User: The target is a lipoprotein, and the binder is a 66-residue minibinder.

Target sequence: MAHRRSGVRATGAAVAAVALALTVAGCSDSDTSPSEAASKVGSAASKAADTVASATAEAGKKIDEFKGGVNAKDDVELGDVATDDGRATVPVTVDNGQSSSKSYAVQVEFRDKGGNLLDTVVVTVNDVGAGASKKATARSNRSLDGDVTADVARALRH

Starting binder: SSSSSSSSDEDFYFYLAIGINTILDMKKNGTKVDKETVKDMADNFQDNGMTEEQKAKFIAIAEALL

Co-folded model of the target and the binder:
């Protein structure tokens, strides 16, 4: 009985779409979070982008939970940006005003004059004693051209 | 904090969030981002606490964004 090859490859909403459907079962009901940027695309490639967007949102929710950390941007000061062998560097000073030893994770962004993101690095500064200061250097992961500015995007102490 | 018994998964999400946001920002602004960029970020994260296993997972996810 093959009134037609039931190999309807057109369910074929592509094999990738089927795989994503298995992952979508958990997310199909939200009308607020994700739709605004991705929903207009509506293709199999769009499903992969939705999965990445969901991972991005989940990671964003978890970034502030790193080691039970507390926002500590006010504890961090950047020095002057310099160049070392084509890479941007910036001194990072952490000043722990707390009453116990703390460790810090500092995200530094390097940008051009137009404000375009050129690189991001993480610097950890561990075991900064109560009332003490400690220094580290943030160094770009790759050679950067032109004048570069640096900012603290995020700093957590724990 | 005595809760410093960090699970690998929580620390991984910290690096993952940073990497994803960076790649997406670079793509939006036309800044060059390729597999070498991903590898260089992963090396920095490893130097700052990300494990070898986490590095492999990060690279796989980040390259899918390119």

What is the site like?

Expert: It spans a helix, several strands and nearby loops. Every structure and outcome here is computed rather than measured, with rankings reflecting how a prediction rates each variant's interface. Each step mutates the running best binder.

User: What does Phe14Met/Ile18Asn/Asn48His do?

Expert: Phe14 rests on target Phe66, Ala105 and Leu156, Ile18 meets target Gln107, and Asn48 hydrogen-bonds to target Val122 and Thr124. The variant ranks far worse, with no reliable placement. Lost packing or lost hydrogen bonds could be responsible.

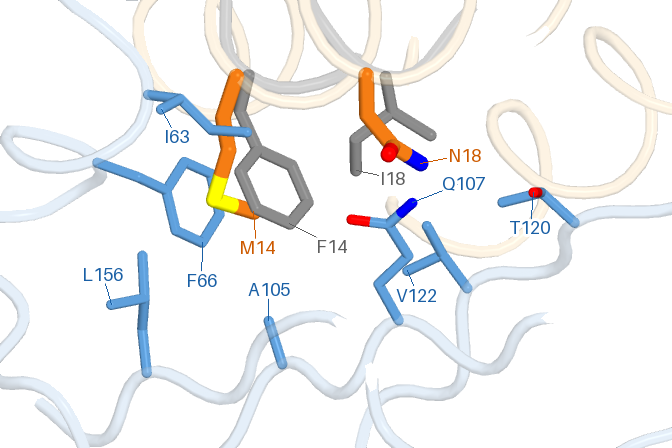
Phe14Met/Ile18Asn overlaid on the earlier pose near target Phe66 and Gln107, with old side chains gray, new ones orange and target residues blue. Each close-up shows one of several predicted models, with close polar atoms joined by dashes; a bond that most other predictions lack is treated as absent in the text.

User: And Ile20Leu/Leu24Gln?

Expert: Ile20 touches target Thr56, while Leu24 has no steady partner. This ranks far worse and cannot be placed confidently, so the contacts offer no explanation.

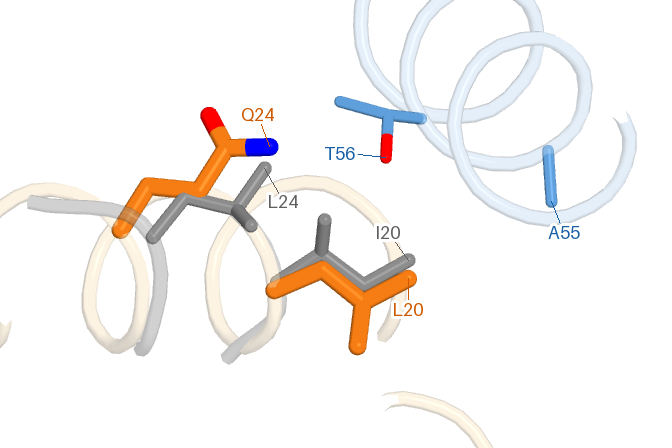
Ile20Leu/Leu24Gln overlaid on the earlier pose, near target Ala55 and Thr56.

User: What about Met26Phe/Asn29Asp?

Expert: Met26 lies against target Leu118, and Asn29 against target Asn116. The pair ranks far worse, leaving the pose uncertain. A rigid ring or an added charge may suit this region poorly.

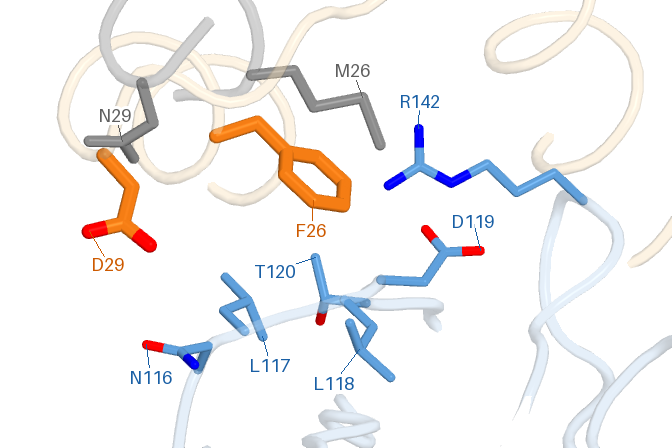
Met26Phe/Asn29Asp with target Asn116 and Leu118.

User: How does Phe14Val/Ile18Val fare?

Expert: Phe14 covers the hydrophobic patch around target Leu156, and Ile18 meets target Gln107. The result ranks far worse. No dependable pose emerges, perhaps because valines are too short to fill that space.

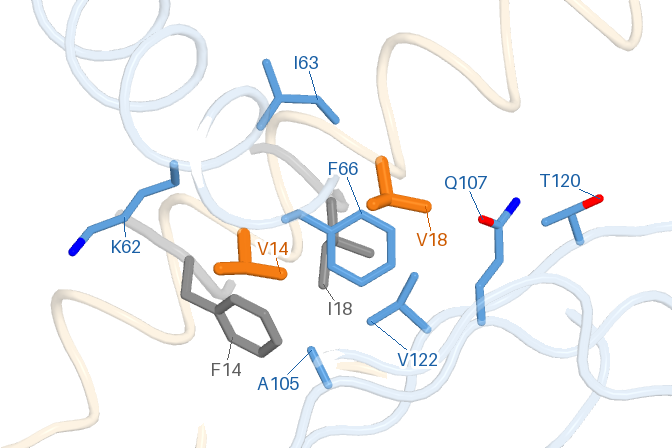
Phe14Val/Ile18Val with target Phe66, Ala105 and Gln107.

User: And Ser6Ile/Asn44Ser?

Expert: Ser6 has no steady contact; Asn44 touches target Val121 and hydrogen-bonds to the backbone of target Val122. This ranks far worse. In a shifted pose, Ile6 stays unengaged and Ser44 bonds to target Asn141 instead. Serine may be too short to reach the strand.

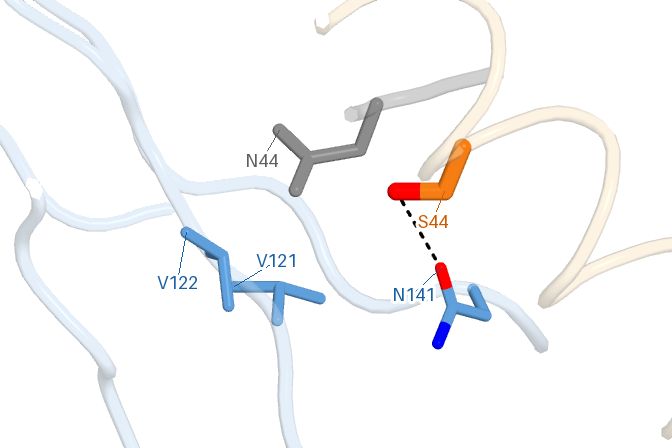
Asn44Ser with target Val121, Val122 and Asn141.

User: What happens with Tyr15Phe/Val33Ala?

Expert: Neither original residue steadily touches the target. The variant ranks better and becomes the running best. The binder shifts, setting Phe15 against target Val122 and Phe14 against target Ala155, while Ala33 stays unengaged. Removing the hydroxyl plausibly suits the nonpolar valine, though neither mutation is tested alone.

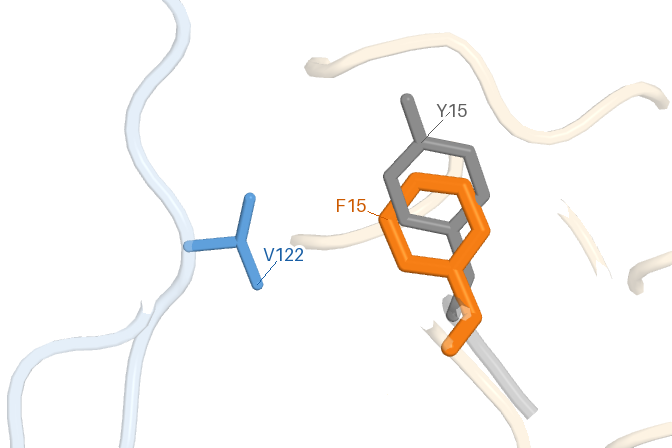
Tyr15Phe with target Val122.

User: And Asp11Asn/Leu16Met/Asn44Asp?

Expert: Asp11 hydrogen-bonds to target His158, Leu16 touches target Ala59, and Asn44 holds the backbone of target Val122. This ranks far worse than the running best. Asp44 keeps that backbone bond, but Asn11 only grazes the target and Met16 disengages. The shifted pose also breaks the salt bridge from binder Asp40 to target Arg142, so several losses may add up.

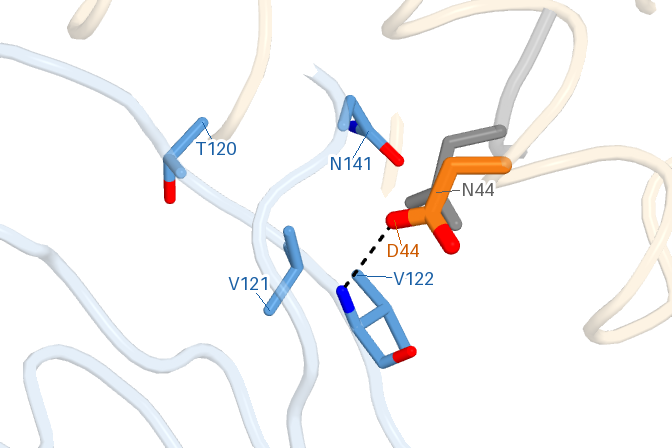
Asn44Asp with target Val121, Val122 and Asn141.

User: What about Leu24Phe/Met26Val/Ala64Val?

Expert: Leu24 has no steady partner, Met26 now rests on target Leu117, and Ala64 brushes target Val52. The trio ranks far worse. Without a trustworthy pose, the cause stays open.

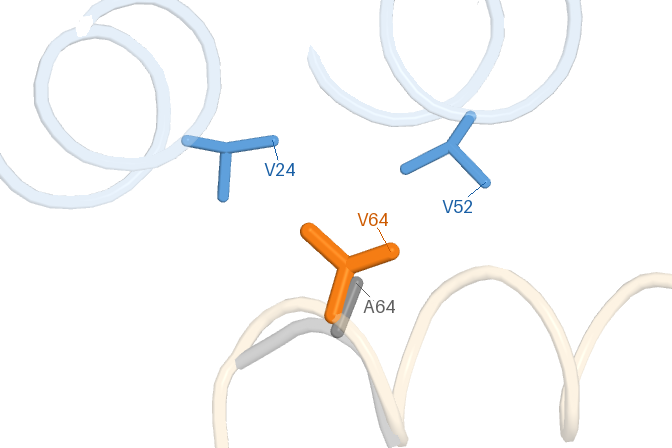
Ala64Val overlaid on the earlier pose, near target Val24 and Val52.

User: And Leu16Val/Ala64Leu?

Expert: Leu16 sits on target Ala59, with Ala64 just reaching target Val52. This ranks far worse. Both replacements only skim the target, and the shift separates binder Phe14 from target Ala155. Extra bulk at position 64 apparently cannot make up for lost packing.

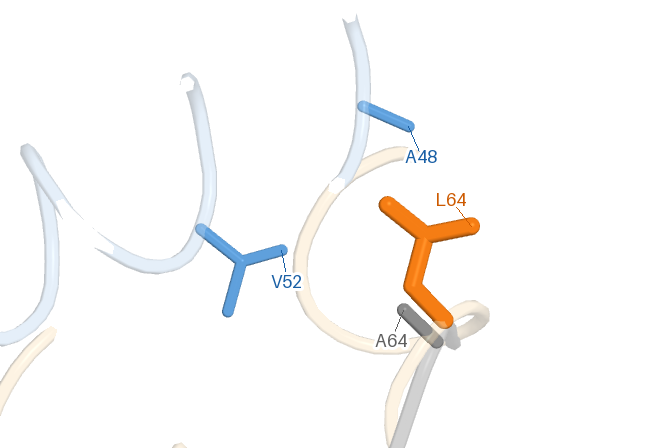
Ala64Leu with target Ala48 and Val52.

User: How about Leu24Ile/Met26Leu?

Expert: Only Met26 has a steady partner, target Leu117. Though conservative, the pair ranks far worse. Leu26 keeps that contact and Ile24 gains none, but the binder moves and its Asp25 loses a salt bridge to target Arg111, which may contribute.

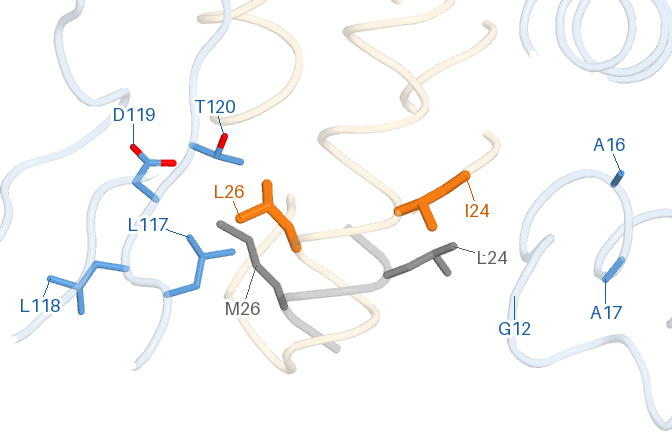
Leu24Ile/Met26Leu with target Leu117 and Leu118.

User: What does Tyr13Val/Ile20Pro do?

Expert: Tyr13 lies along target Glu58 and Lys62, and Ile20 now meets target Ile63. The design ranks far worse, with no convincing placement. Proline may disrupt the binder's first helix, and valine lacks tyrosine's reach.

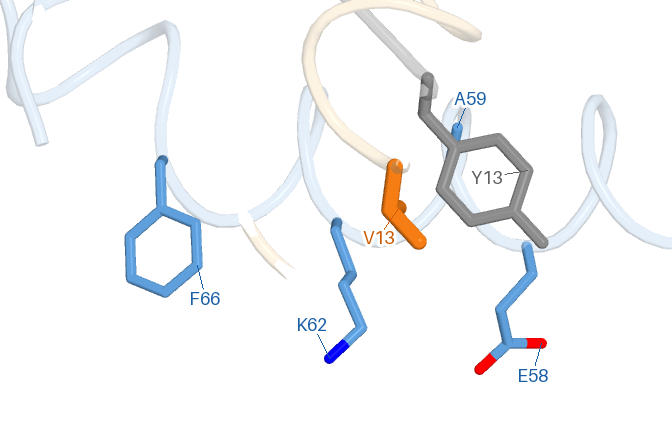
Tyr13Val with target Glu58 and Lys62.

User: And Phe14Met/Ile20Leu?

Expert: Phe14 nestles among target Ala105, Val122, Arg154, Ala155 and Leu156; Ile20 touches target Ile63. This ranks far worse. After a shift, Met14 retains only target Leu156, and Leu20 moves to target Thr56. A flexible chain probably covers these strands less well than a ring.

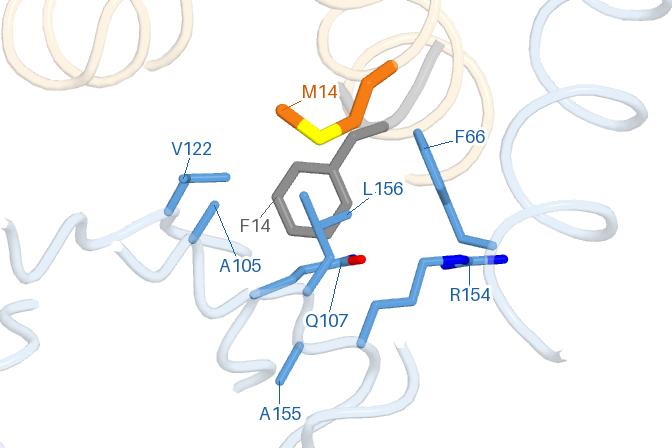
Phe14Met with target Ala105, Val122 and Leu156.

User: What about Asn21Leu/Thr31Ser?

Expert: Asn21 touches target Arg154, and Thr31 hydrogen-bonds to the backbone of target Leu117. The variant ranks far worse. Leu21 adds target Ile63, but Ser31 loses the bond, and binder Phe14 slides off target Arg154 and Ala155. Those losses may outweigh the gain.

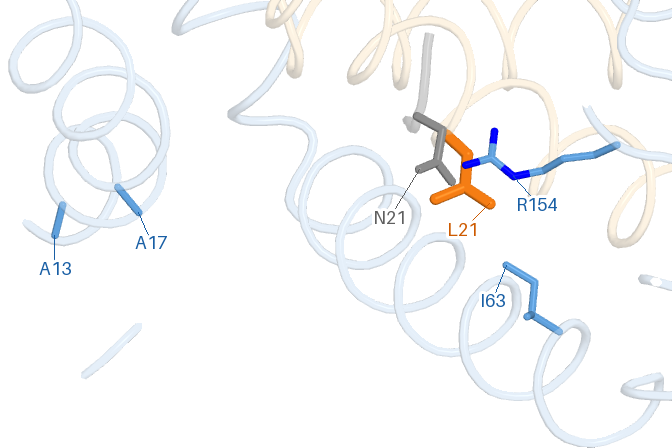
Asn21Leu with target Ile63 and Arg154.

User: And Phe15Ile/Asn21Phe/Glu36Gln?

Expert: Phe15 rests on target Val122, Asn21 meets target Arg154, and Glu36 grazes target Arg142. The combination ranks far worse. Ile15 moves to target Thr124, Phe21 adds target Ile63 and Phe66, and Gln36 is unengaged. Binder Phe14 is again displaced, hinting that hydrophobic bulk at position 21 disturbs its fit.

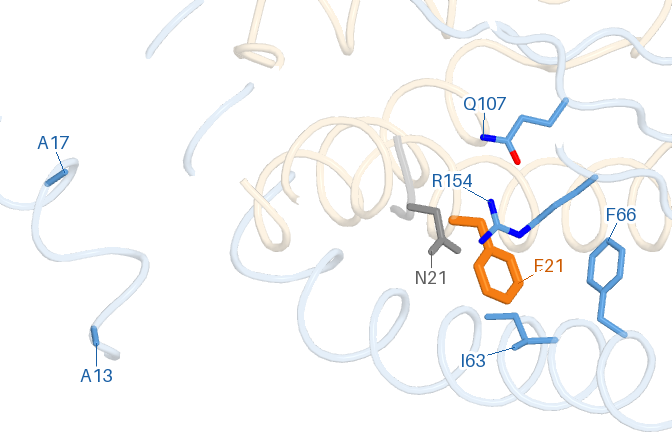
Asn21Phe with target Ile63, Phe66 and Arg154.

User: How does Phe14Leu/Asn44Gln fare?

Expert: Phe14 spans the target's strands, while Asn44 bonds to the backbone of target Val122. This ranks far worse. Gln44 preserves the bond in a shifted pose, but Leu14 reaches only target Leu156, again suggesting that the ring matters.

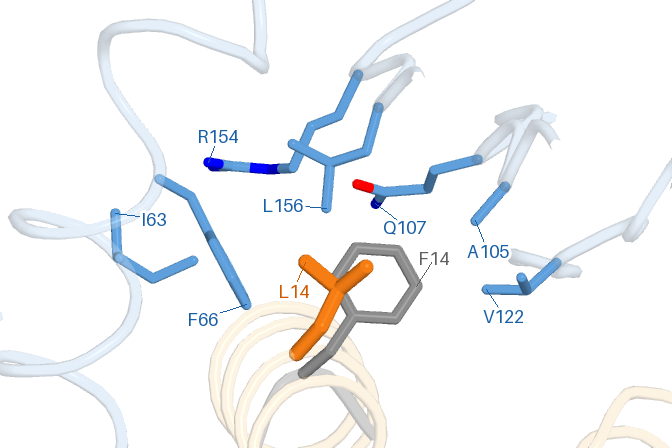
Phe14Leu with target Ala105, Val122 and Leu156.

User: And Thr22Asn/Lys28Thr?

Expert: Thr22 sits against target Leu117 and Thr120; Lys28 has no steady contact. The pair ranks far worse, and its placement is unreliable. Asparagine may miss the snug fit of threonine's methyl group.

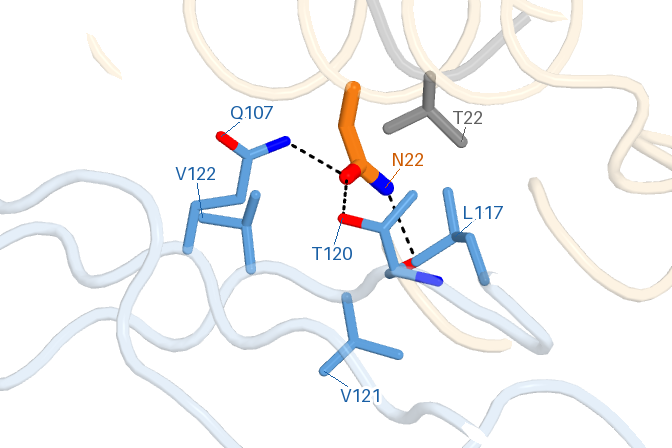
Thr22Asn with target Leu117 and Thr120.

User: What about Asp9Glu/Asp11Met/Asp25Glu?

Expert: Asp9 has no steady partner, Asp11 bonds to target His158, and Asp25 pairs with target Arg111 while touching target Leu117. This ranks better, and all three mutations carry forward. Glu9 stays unengaged, Met11 settles on target Ala105, and Glu25 keeps both contacts despite nearing the like-charged target Glu109. Added nonpolar packing or glutamate's longer reach may help, but their effects cannot be separated.

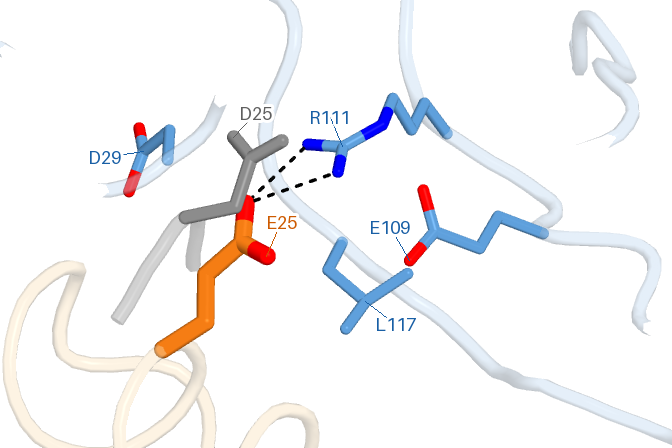
Asp25Glu with target Glu109, Arg111 and Leu117.

User: And Asn21Glu/Thr31Phe?

Expert: Asn21 now only brushes target Arg154, and Thr31 bonds to the backbone of target Leu117. This ranks worse than the running best. Glu21 forms a salt bridge with target Arg154, but Phe31 finds no steady contact. The lost hydrogen bond may matter more than the new charge pair.

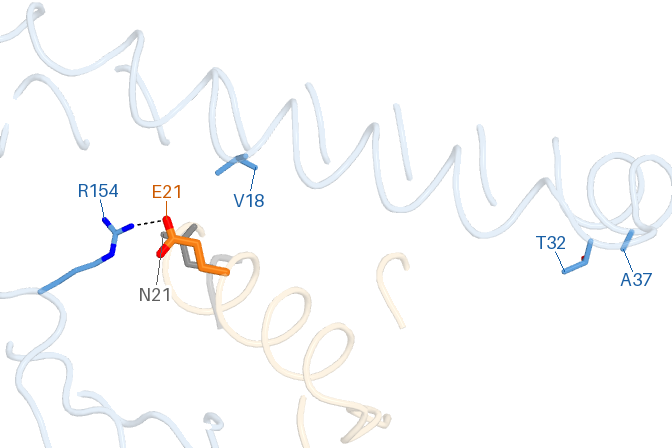
Asn21Glu with target Arg154.

User: Which design is best overall?

Expert: The one carrying Asp9Glu/Asp11Met/Tyr15Phe/Asp25Glu/Val33Ala, which ranks better than the start and has a confidently predicted interface.

Its sequence: SSSSSSSSEEMFYFFLAIGINTILEMKKNGTKADKETVKDMADNFQDNGMTEEQKAKFIAIAEALL

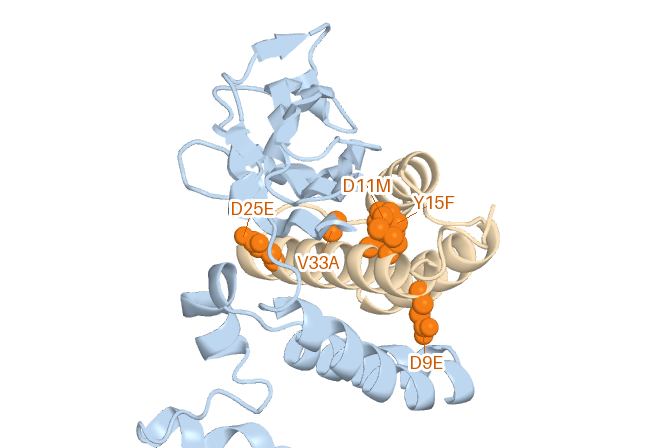
The final complex, with the target pale blue, the binder pale orange and side chains that differ from the start as orange spheres.

User: What does this target want from a binder?

Expert: The predictions favor a largely hydrophobic face on the binder's first helix. Aromatic Phe14 and Phe15, with Met11 and Ile18, cover the strands around target Ala105, Gln107, Val122 and Leu156, while binder Tyr13 and small Ala17 meet the target helix at Ile63.

They also favor polar anchors around that face: binder Asn44 and Asn48 bonding to the backbone of target Val122 and Thr124, binder Thr31 to the backbone of target Leu117, and an acid at binder position 25 facing target Arg111. Binder Thr22 adds compact packing against target Leu117 and Thr120.

They disfavor designs that replace binder Phe14's ring, lose those backbone bonds, put proline in the first helix or add hydrophobic bulk at position 21. Because the mutations come in groups, each preference is an inference, and a new contact needs weighing against what a shifted pose loses elsewhere.